How does a nanobody grip a surface crowded with charge? The site here, on a CopG family transcriptional regulator from a Betaproteobacteria bacterium, is largely helical and mixes aspartates and glutamates with arginine and hydrophobic side chains. Charged groups are comfortable in water, so a binder that covers them has to offer something in exchange.

Target sequence: MNIGYVALTIPDDVVTWINGHFREIDRATAIGLLEDAVDEWDKPVEARLLRCLVIGARGDIDRLSDLVEELRIDNEDVILSGEYESRGGDLVKVRDLNEPLGDS

Starting nanobody: QVQLQESGGGLVQPGGSLRLSCAASGFTLSDYNNRWYRQAPGEEREFVAFISSGGSRTNYADSVKGRFTISRDNGKNTLYLQMNSLKPEDTAVYFCVAFHPFEKKSWGQGTQVTVSS

In silico complex, binder last:
């Protein structure tokens, strides 16, 4: 990359996830929120973090908006929302979102 | 039952100071990242300050850097916002927020800060 912050496209697996888990009326908004994060921020947003956003949102567009705003401040809670679950009061890692989202 | 209660707002002259408090009950503030937001009438809510769960990282909106300080007293389970050199544009309702990674944000009722001559 020759120009510092290059706009990353939204990964195909994330787009597929949105289309499968968000209401049809919310999908364009969800894509737009992620495109804003990729295009407007000073640092590249890793694919892992984009996966955390859509997984953590659980198909809820308002939750996605909250998580995107949170990622502008700090990524710790976004990673927890996507990669972890609470089981009996303990945080348990249940996903490795450095890997693409899949249906397998 | 999780609750956040803000207090310490009031009327202050420009250049004055206020200290806001946010008492948490039903959960431990230091298990989560904590934030202050504000909202002026007819405007969207605006991020003000952040403190991490461990207390080692803080962040501020550019409009308040150098004037506001976020802190937390874990023994009292209370979040604070020290506001110095207050300006009329700081007039807003101030809200504390504890972000929970698995639940939607909860907002308190807020505390009014009015900066006026």
């Amino acid at each position: 990359m020759n120009i510092g912050y290059v706009a990353l496209t939204i990964p195909d697996d994330v787009v597929t996830w949105i289309n499968g888990h968000f209401r049809e009326i919310d999908r364009a908004t969800a894509i737009g929120l992620l495109e804003d994060a990729v295009d407007e921020w000073d640092k590249p947003v890793e694919a892992r973090l984009l996966r955390c956003l859509v997984i953590g949102a659980r198909g809820d567009i308002d939750r996605l908006s909250d998580l995107v705003e949170e990622l502008r401040i700090d990524n710790e809670d976004v990673i927890l929302s996507g990669e972890y679950e609470s089981r009996g009061g303990d945080l348990v890692k249940v996903r490795d979102l450095n890997e693409p989202l899949g249906d397998s | 039952q999780v609750q956040l209660q803000e207090s310490g707002g009031g009327l202050v002259q420009p250049g004055g100071s206020l200290r806001l408090s946010c008492a948490a009950s039903g959960f431990t503030l230091s298990d989560y990242n904590n934030r202050w937001y504000r909202q002026a009438p007819g405007e969207e809510r605006e991020f003000v300050a952040f403190i991490s769960s461990g207390g080692s990282r803080t962040n501020y909106a550019d409009s308040v850097k150098g004037r506001f300080t976020i802190s937390r007293d874990n023994g009292k389970n209370t979040l604070y916002l020290q506001m110095n050199s207050l300006k009329p544009e700081d007039t807003a309702v101030y809200f504390c927020v504890a972000f929970h990674p698995f639940e939607k944000k909860s907002w308190g009722q807020g505390t009014q800060v009015t900066v006026s001559s």

Every structure and outcome below is computed, and nothing about binding has been measured. Residues are numbered sequentially along each chain, without an antibody numbering scheme. All edits are to the binder, and each variant is compared with its parent, the best design up to that point.

Q: What does E103Y/K105T, in CDR3, do to the starting design?

A: The variant is far superior by the score. The start has no reliably predicted placement on the target, whereas now the backbone of binder Y103 hydrogen-bonds to target R63. Binder T105 hydrogen-bonds to target R63 and D66 and also rests against D66. A threonine hydroxyl can both donate and accept, which plausibly suits this oppositely charged pair, though neither edit can be credited alone. Both are carried forward.

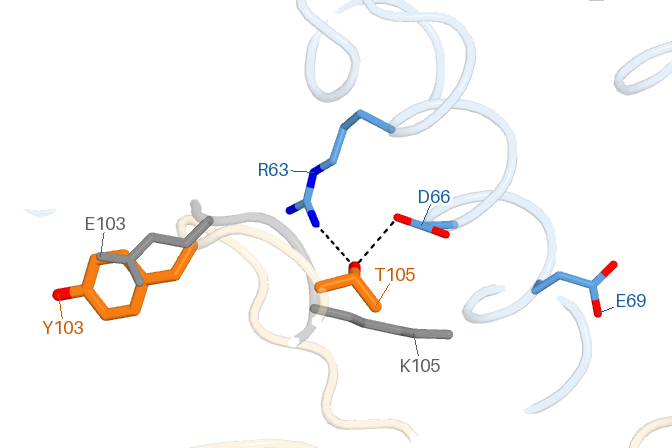
E103Y/K105T is shown near target R63, D66 and E69, with old side chains in gray, new ones in orange and target residues in blue. Here and below, any dashes link polar atoms that lie close in one sampled model; the text counts only contacts that most of the models share.

Q: How does a larger ring in CDR3, F99W, compare?

A: By the score it is far inferior. In the parent, binder F99 lies against the helical target residues R63, D66, L67, E70 and D77, where a phenyl ring can meet leucine and the carbon portions of charged side chains. With tryptophan there is no dependable pose, which suggests that the indole is too bulky for this spot.

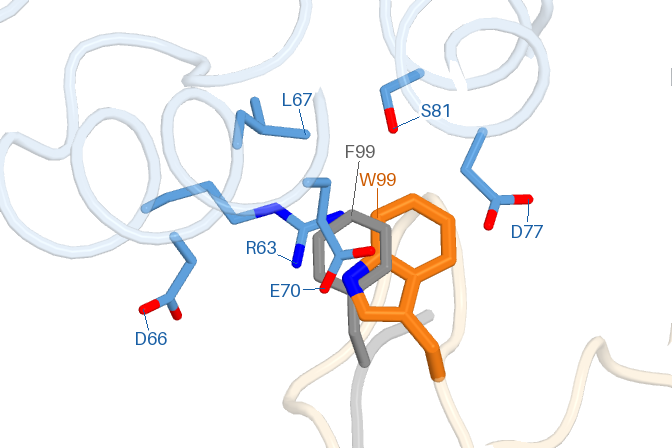
F99W is shown with target R63, D66, L67, E70, D77 and S81.

Q: What about F99W/T105D?

A: This pair is also far inferior by the score, and its placement is uncertain. Aspartate at binder position 105 would put a negative charge where threonine hydrogen-bonds to target D66, so repulsion is plausible. However, F99W alone already causes a large drop, leaving the aspartate's own effect unknown.

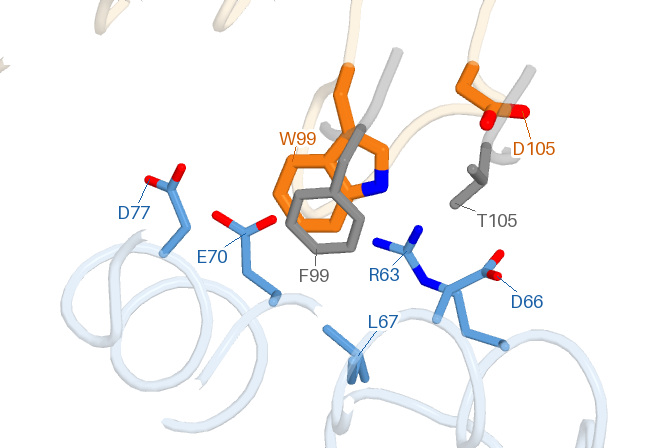
F99W/T105D appears beside target R63, D66, L67, E70 and D77.

Q: How does F99W/Y103E, which restores the starting glutamate, fare?

A: It is inferior by the score, and by a wide margin. No trustworthy pose remains to show the packing at binder position 99 or the backbone bond from position 103 to target R63. Glutamate might be expected to attract that arginine, but it does not rescue a design carrying the tryptophan.

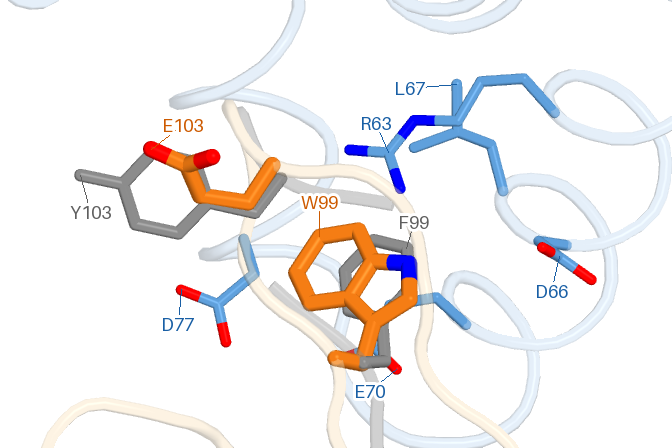
Target R63, D66, L67, E70 and D77 are drawn around F99W/Y103E.

Q: What follows from R57S/T105A, which shortens side chains in CDR2 and CDR3?

A: The result is inferior by the score. Binder R57 forms salt bridges with target D74, in a loop, and E76, in a helix, while serine makes no lasting contact. Alanine at binder position 105 lacks the hydroxyl that bonds to target R63 and D66, and only grazes them. Polar contacts disappear in separate places, and either loss could contribute.

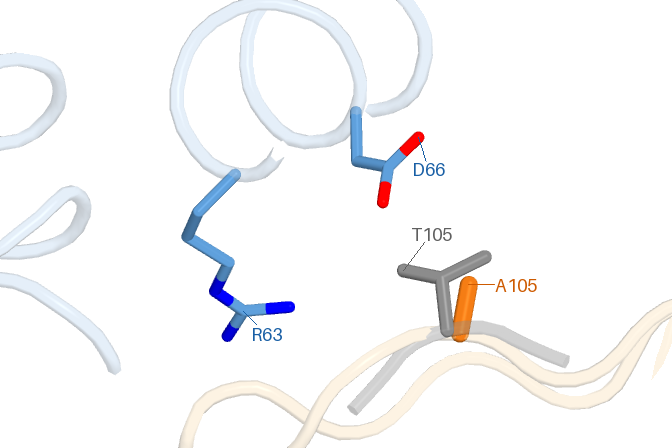
The T105A edit is shown with target R63 and D66.

Q: Where does Y103F/T105P, both in CDR3, stand?

A: By the score, it is greatly inferior to the parent, and the prediction settles on no clear pose. Phenylalanine keeps the backbone through which binder Y103 bonds to target R63. Proline removes the hydroxyl of binder T105 and constrains the chain, making it the likelier culprit on chemical grounds, although this variant does not separate the two.

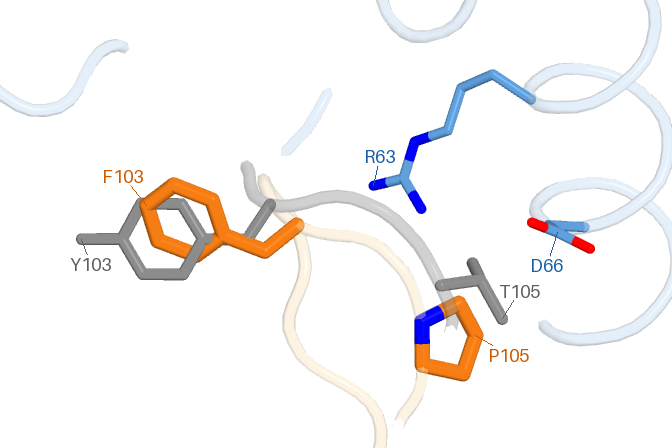
Y103F/T105P is drawn next to target R63 and D66.

Q: What is the effect of R57T/Y103L?

A: This variant is inferior by the score. Threonine at binder position 57 is short and neutral, and the salt bridges to target D74 and E76 vanish with nothing steady in their place. Binder L103 still makes the backbone hydrogen bond to target R63, so that bond needs no aromatic ring. The contacts point toward the missing arginine without excluding a cost from leucine.

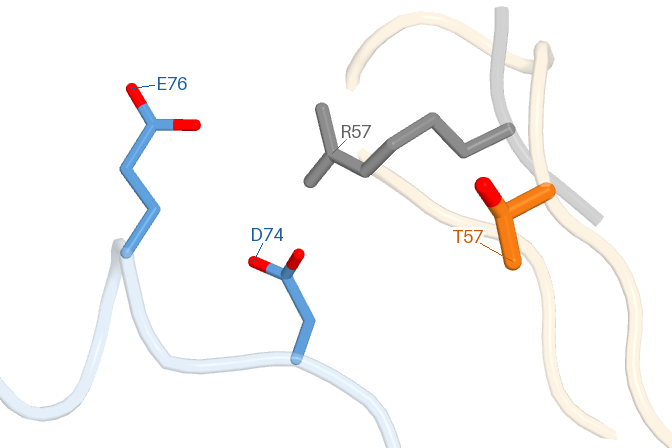
The R57T edit appears with target D74 and E76.

Q: And R57S/Y103F, at the same two positions?

A: It too comes out inferior by the score. Binder F103 preserves the backbone bond to target R63, while binder S57 gives up the pairing with target D74 and E76. These replacements of R57 all come with a second edit, but their shared decline suggests that the acidic patch favors a long, positive side chain.

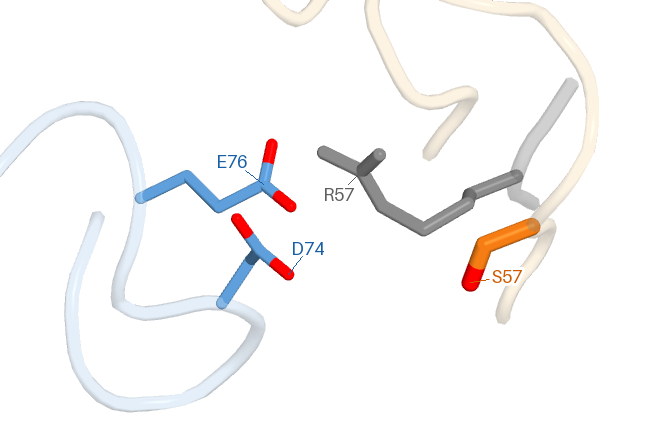
The R57S edit is shown alongside target D74 and E76.

Q: What does T105P do by itself?

A: Proline alone makes the design far inferior by the score. The parent's hydrogen bonds from T105 to target R63 and D66 give way to an unresolved placement. The alanine variant also lacks the hydroxyl yet keeps a pose, so proline probably does further harm by restricting the CDR3 backbone or removing its amide hydrogen.

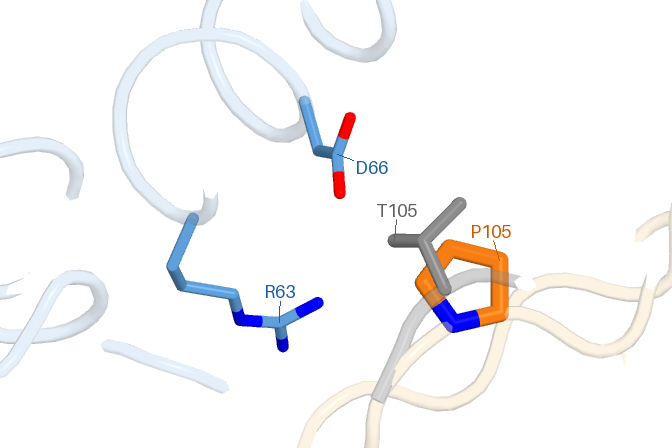
Target R63 and D66 are drawn beside T105P.

Q: How does N33G/F99Y, spanning CDR1 and CDR3, turn out?

A: It is much inferior by the score, with no convincing pose. In the parent, binder N33 hydrogen-bonds to target E70 and D77, both of which binder F99 also touches. Glycine removes the amide that serves these carboxylates and makes the backbone more flexible, while tyrosine adds a hydroxyl to the packed ring. Either change might unsettle this shared patch.

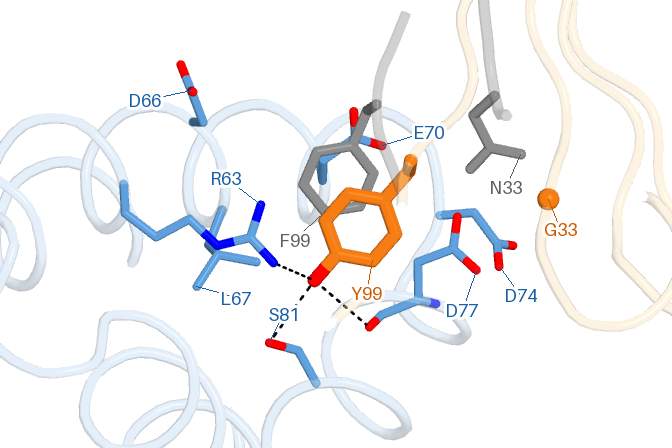
N33G/F99Y is shown among target residues including R63, D66, L67, E70 and D77.

Q: What comes of F99V/T105N?

A: By the score the variant is far inferior, and it cannot be placed with confidence. Valine is hydrophobic but probably too short to cover the surface that binder F99 spans around target L67. Asparagine can hydrogen-bond, though with a different reach from the threonine that meets target R63 and D66. Their separate costs are unknown.

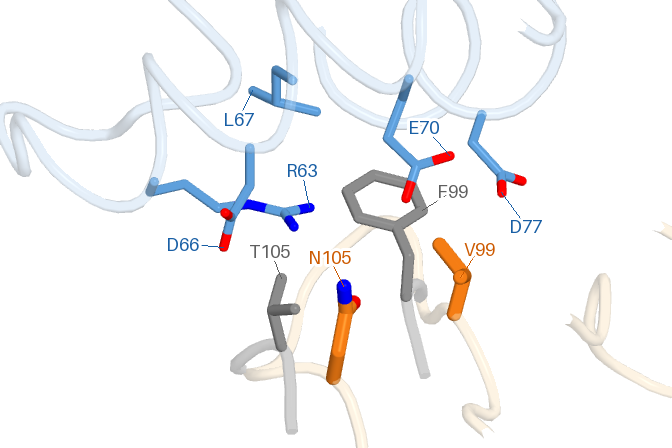
F99V/T105N appears with target R63, D66, L67, E70 and D77.

Q: How does R35K/T105H compare with the parent?

A: It proves far inferior by the score and has no reliable pose. Binder R35, in CDR1, forms a salt bridge with target E70 and lies against E70 and I73. Lysine keeps the charge but lacks arginine's flat, multiply hydrogen-bonding tip. Histidine meanwhile puts a ring where the compact binder T105 meets target D66. Shape may matter at either position.

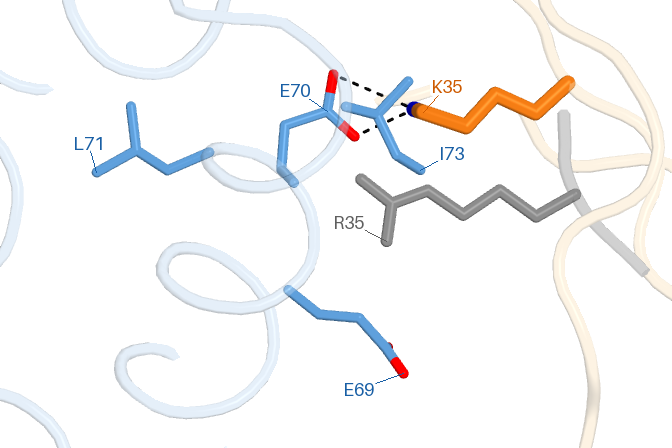
The R35K edit is drawn with target E69, E70, L71 and I73.

Q: What happens with F99Y alone?

A: One added hydroxyl leaves the design far inferior by the score. The packing of binder F99 against target R63, D66, L67, E70 and D77 is replaced by an uncertain arrangement, even with binder N33 intact. The site may lack room for the hydroxyl, or may fail to repay the cost of taking it out of water.

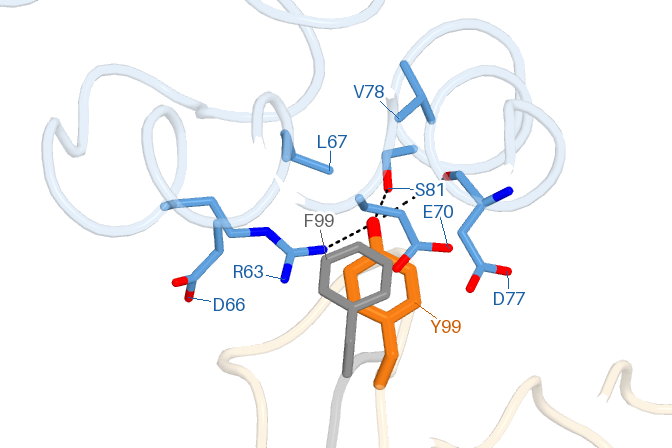
F99Y is shown with target residues including R63, D66, L67, E70 and D77.

Q: What does P101R, in CDR3, bring?

A: This variant is superior by the score. Like proline, arginine at binder position 101 makes backbone hydrogen bonds to target R63 and S81 and sits against target D77, L80 and S81. It also adds a salt bridge to D77. Binder F102 loses its contact with target L80, but the new charge pair appears to outweigh that. P101R joins the parent.

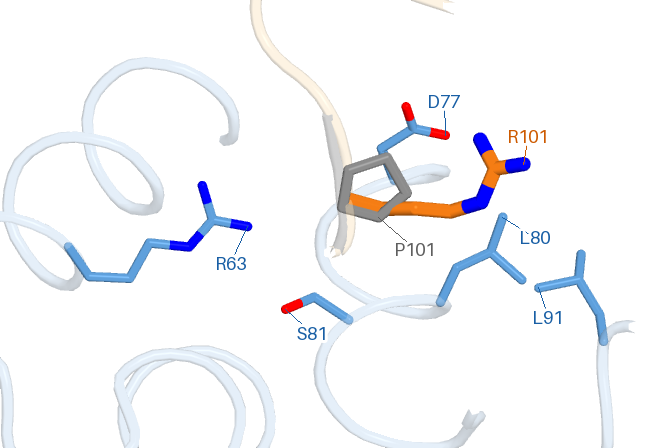
P101R appears beside target R63, D77, L80, S81 and L91.

Q: With R101 in the parent, how does F99Y fare?

A: Once more it is far inferior by the score, although this time there is a pose to inspect. Binder F99 in this parent contacts target R63, D66, L67 and E70. Tyrosine keeps R63 and E70 and touches target D77, but loses D66 and L67. The hydroxyl seems to shift the ring away from the leucine, its natural hydrophobic partner.

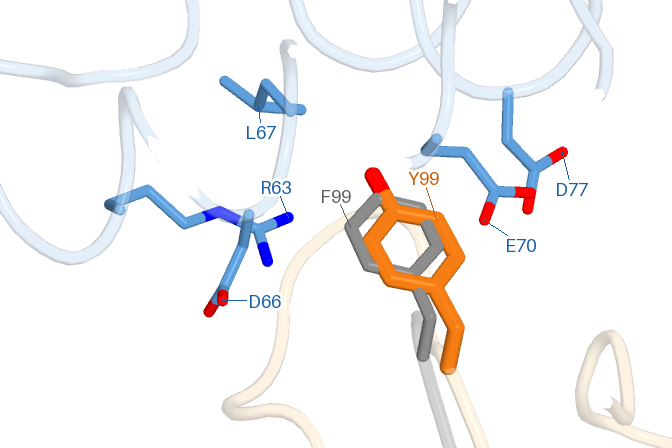
Target R63, D66, L67, E70 and D77 are shown around F99Y.

Q: What if F102I exchanges a CDR3 ring for a branched side chain?

A: The design becomes greatly inferior by the score, and its placement is no longer clear. Binder F102 reaches from target S81, in a helix, across the target strand residues Y84, E85, S86 and L91. Isoleucine is also hydrophobic, so this surface probably calls for the breadth and flatness of the ring.

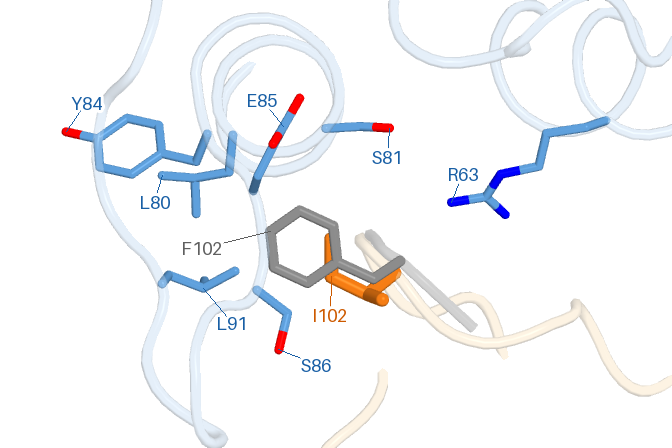
F102I is drawn with target residues including S81, Y84, E85, S86 and L91.

Q: What is the result of S56D/T58I, on either side of binder R57 in CDR2?

A: By the score, this pair is superior. Neither position touches the target steadily, before or after, but the arginine between them gains packing against target D74. The new neighbors may help orient it, although the contacts do not establish a cause or show which edit matters. Both are carried forward.

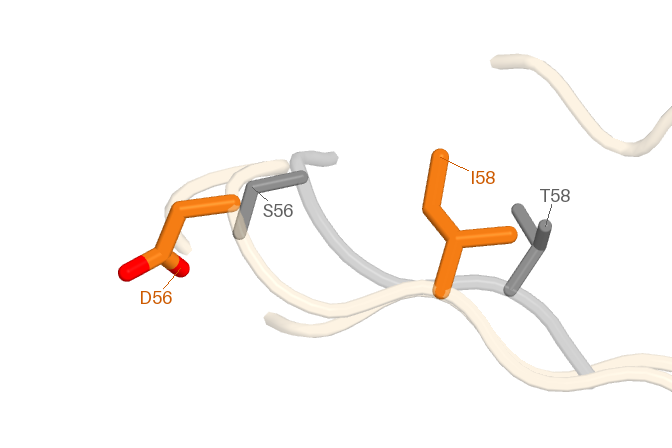
S56D/T58I is shown with no target residue close enough to be drawn.

Q: How does N33H/H100Y, in CDR1 and CDR3, perform?

A: It is far inferior by the score and yields no dependable pose. In the parent, binder N33 hydrogen-bonds to target E70, and the backbone of binder H100 bonds to target R63. Both replacements are bulkier and might crowd the interface or reshape a loop, but neither is tested alone.

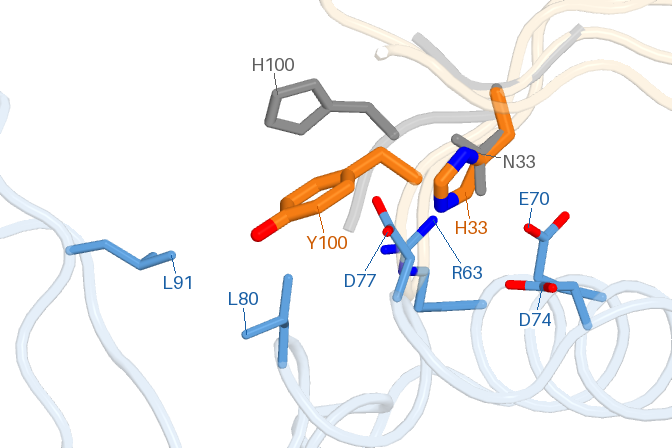
N33H/H100Y is laid onto the earlier design's pose, near target residues including R63, E70 and D77.

Q: What does leucine do in CDR3, in F99L?

A: The variant is inferior by the score, by a large margin. Where binder F99 nestles against target R63, D66, L67 and E70, leucine gives no secure placement. Together with the tryptophan, tyrosine and valine variants, this suggests a need for a flat, nonpolar ring of just phenylalanine's size.

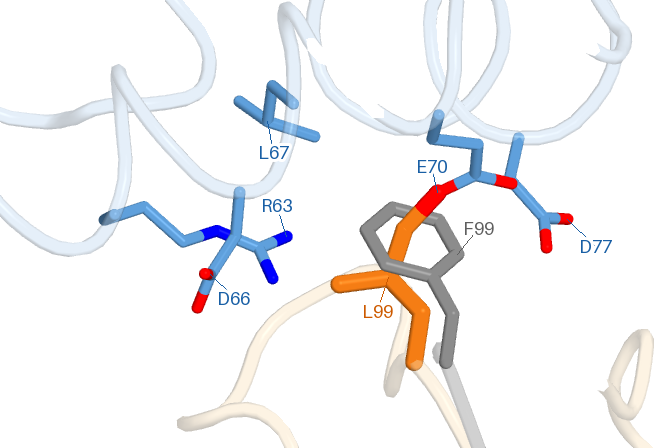
F99L is shown with target R63, D66, L67, E70 and D77.

The best design overall carries S56D/T58I/P101R/E103Y/K105T. It is far superior to the start by the score, and its interface is predicted with confidence.

Final sequence: QVQLQESGGGLVQPGGSLRLSCAASGFTLSDYNNRWYRQAPGEEREFVAFISSGGDRINYADSVKGRFTISRDNGKNTLYLQMNSLKPEDTAVYFCVAFHRFYKTSWGQGTQVTVSS

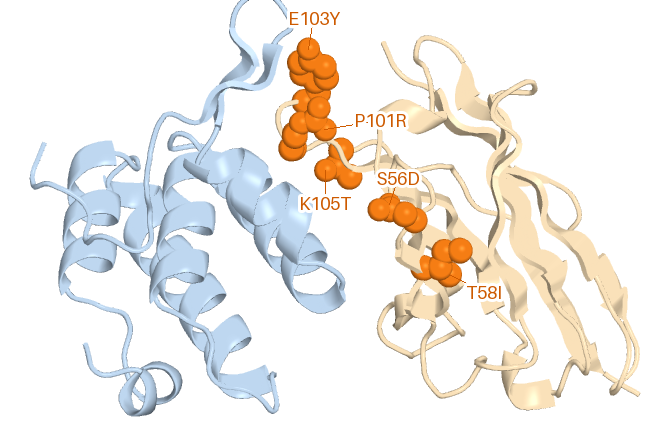
The whole final complex shows the target in pale blue and the binder in pale orange, with side chains that differ from the start as orange spheres.

Against this target, the predictions favor a CDR3 that combines closely fitted rings with backbone hydrogen bonds. Binder F99 covers the helical surface around target L67, and binder F102 covers the strand surface around target Y84 and L91. The backbones of binder H100, R101 and Y103 all engage target R63, while the small hydroxyl-bearing binder T105 bonds to target D66.

Around these, the predictions favor arginines facing the acids: binder R35 with target E70, binder R57 with target D74, E76 and D77, and binder R101 with target D77. Binder N33 adds a hydrogen bond to target E70. Binder F47, in the framework, and F50, in CDR2, lie against target I73, though no variant tests them. Binder D56 and I58 are favored as a pair despite making no steady contact.

The clearest things to avoid in the binder, as modelled, are a larger, more polar or aliphatic side chain at 99, isoleucine in place of the ring at 102, and proline at 105. Short neutral residues at 57 also appear unfavorable, though that evidence comes only from paired edits.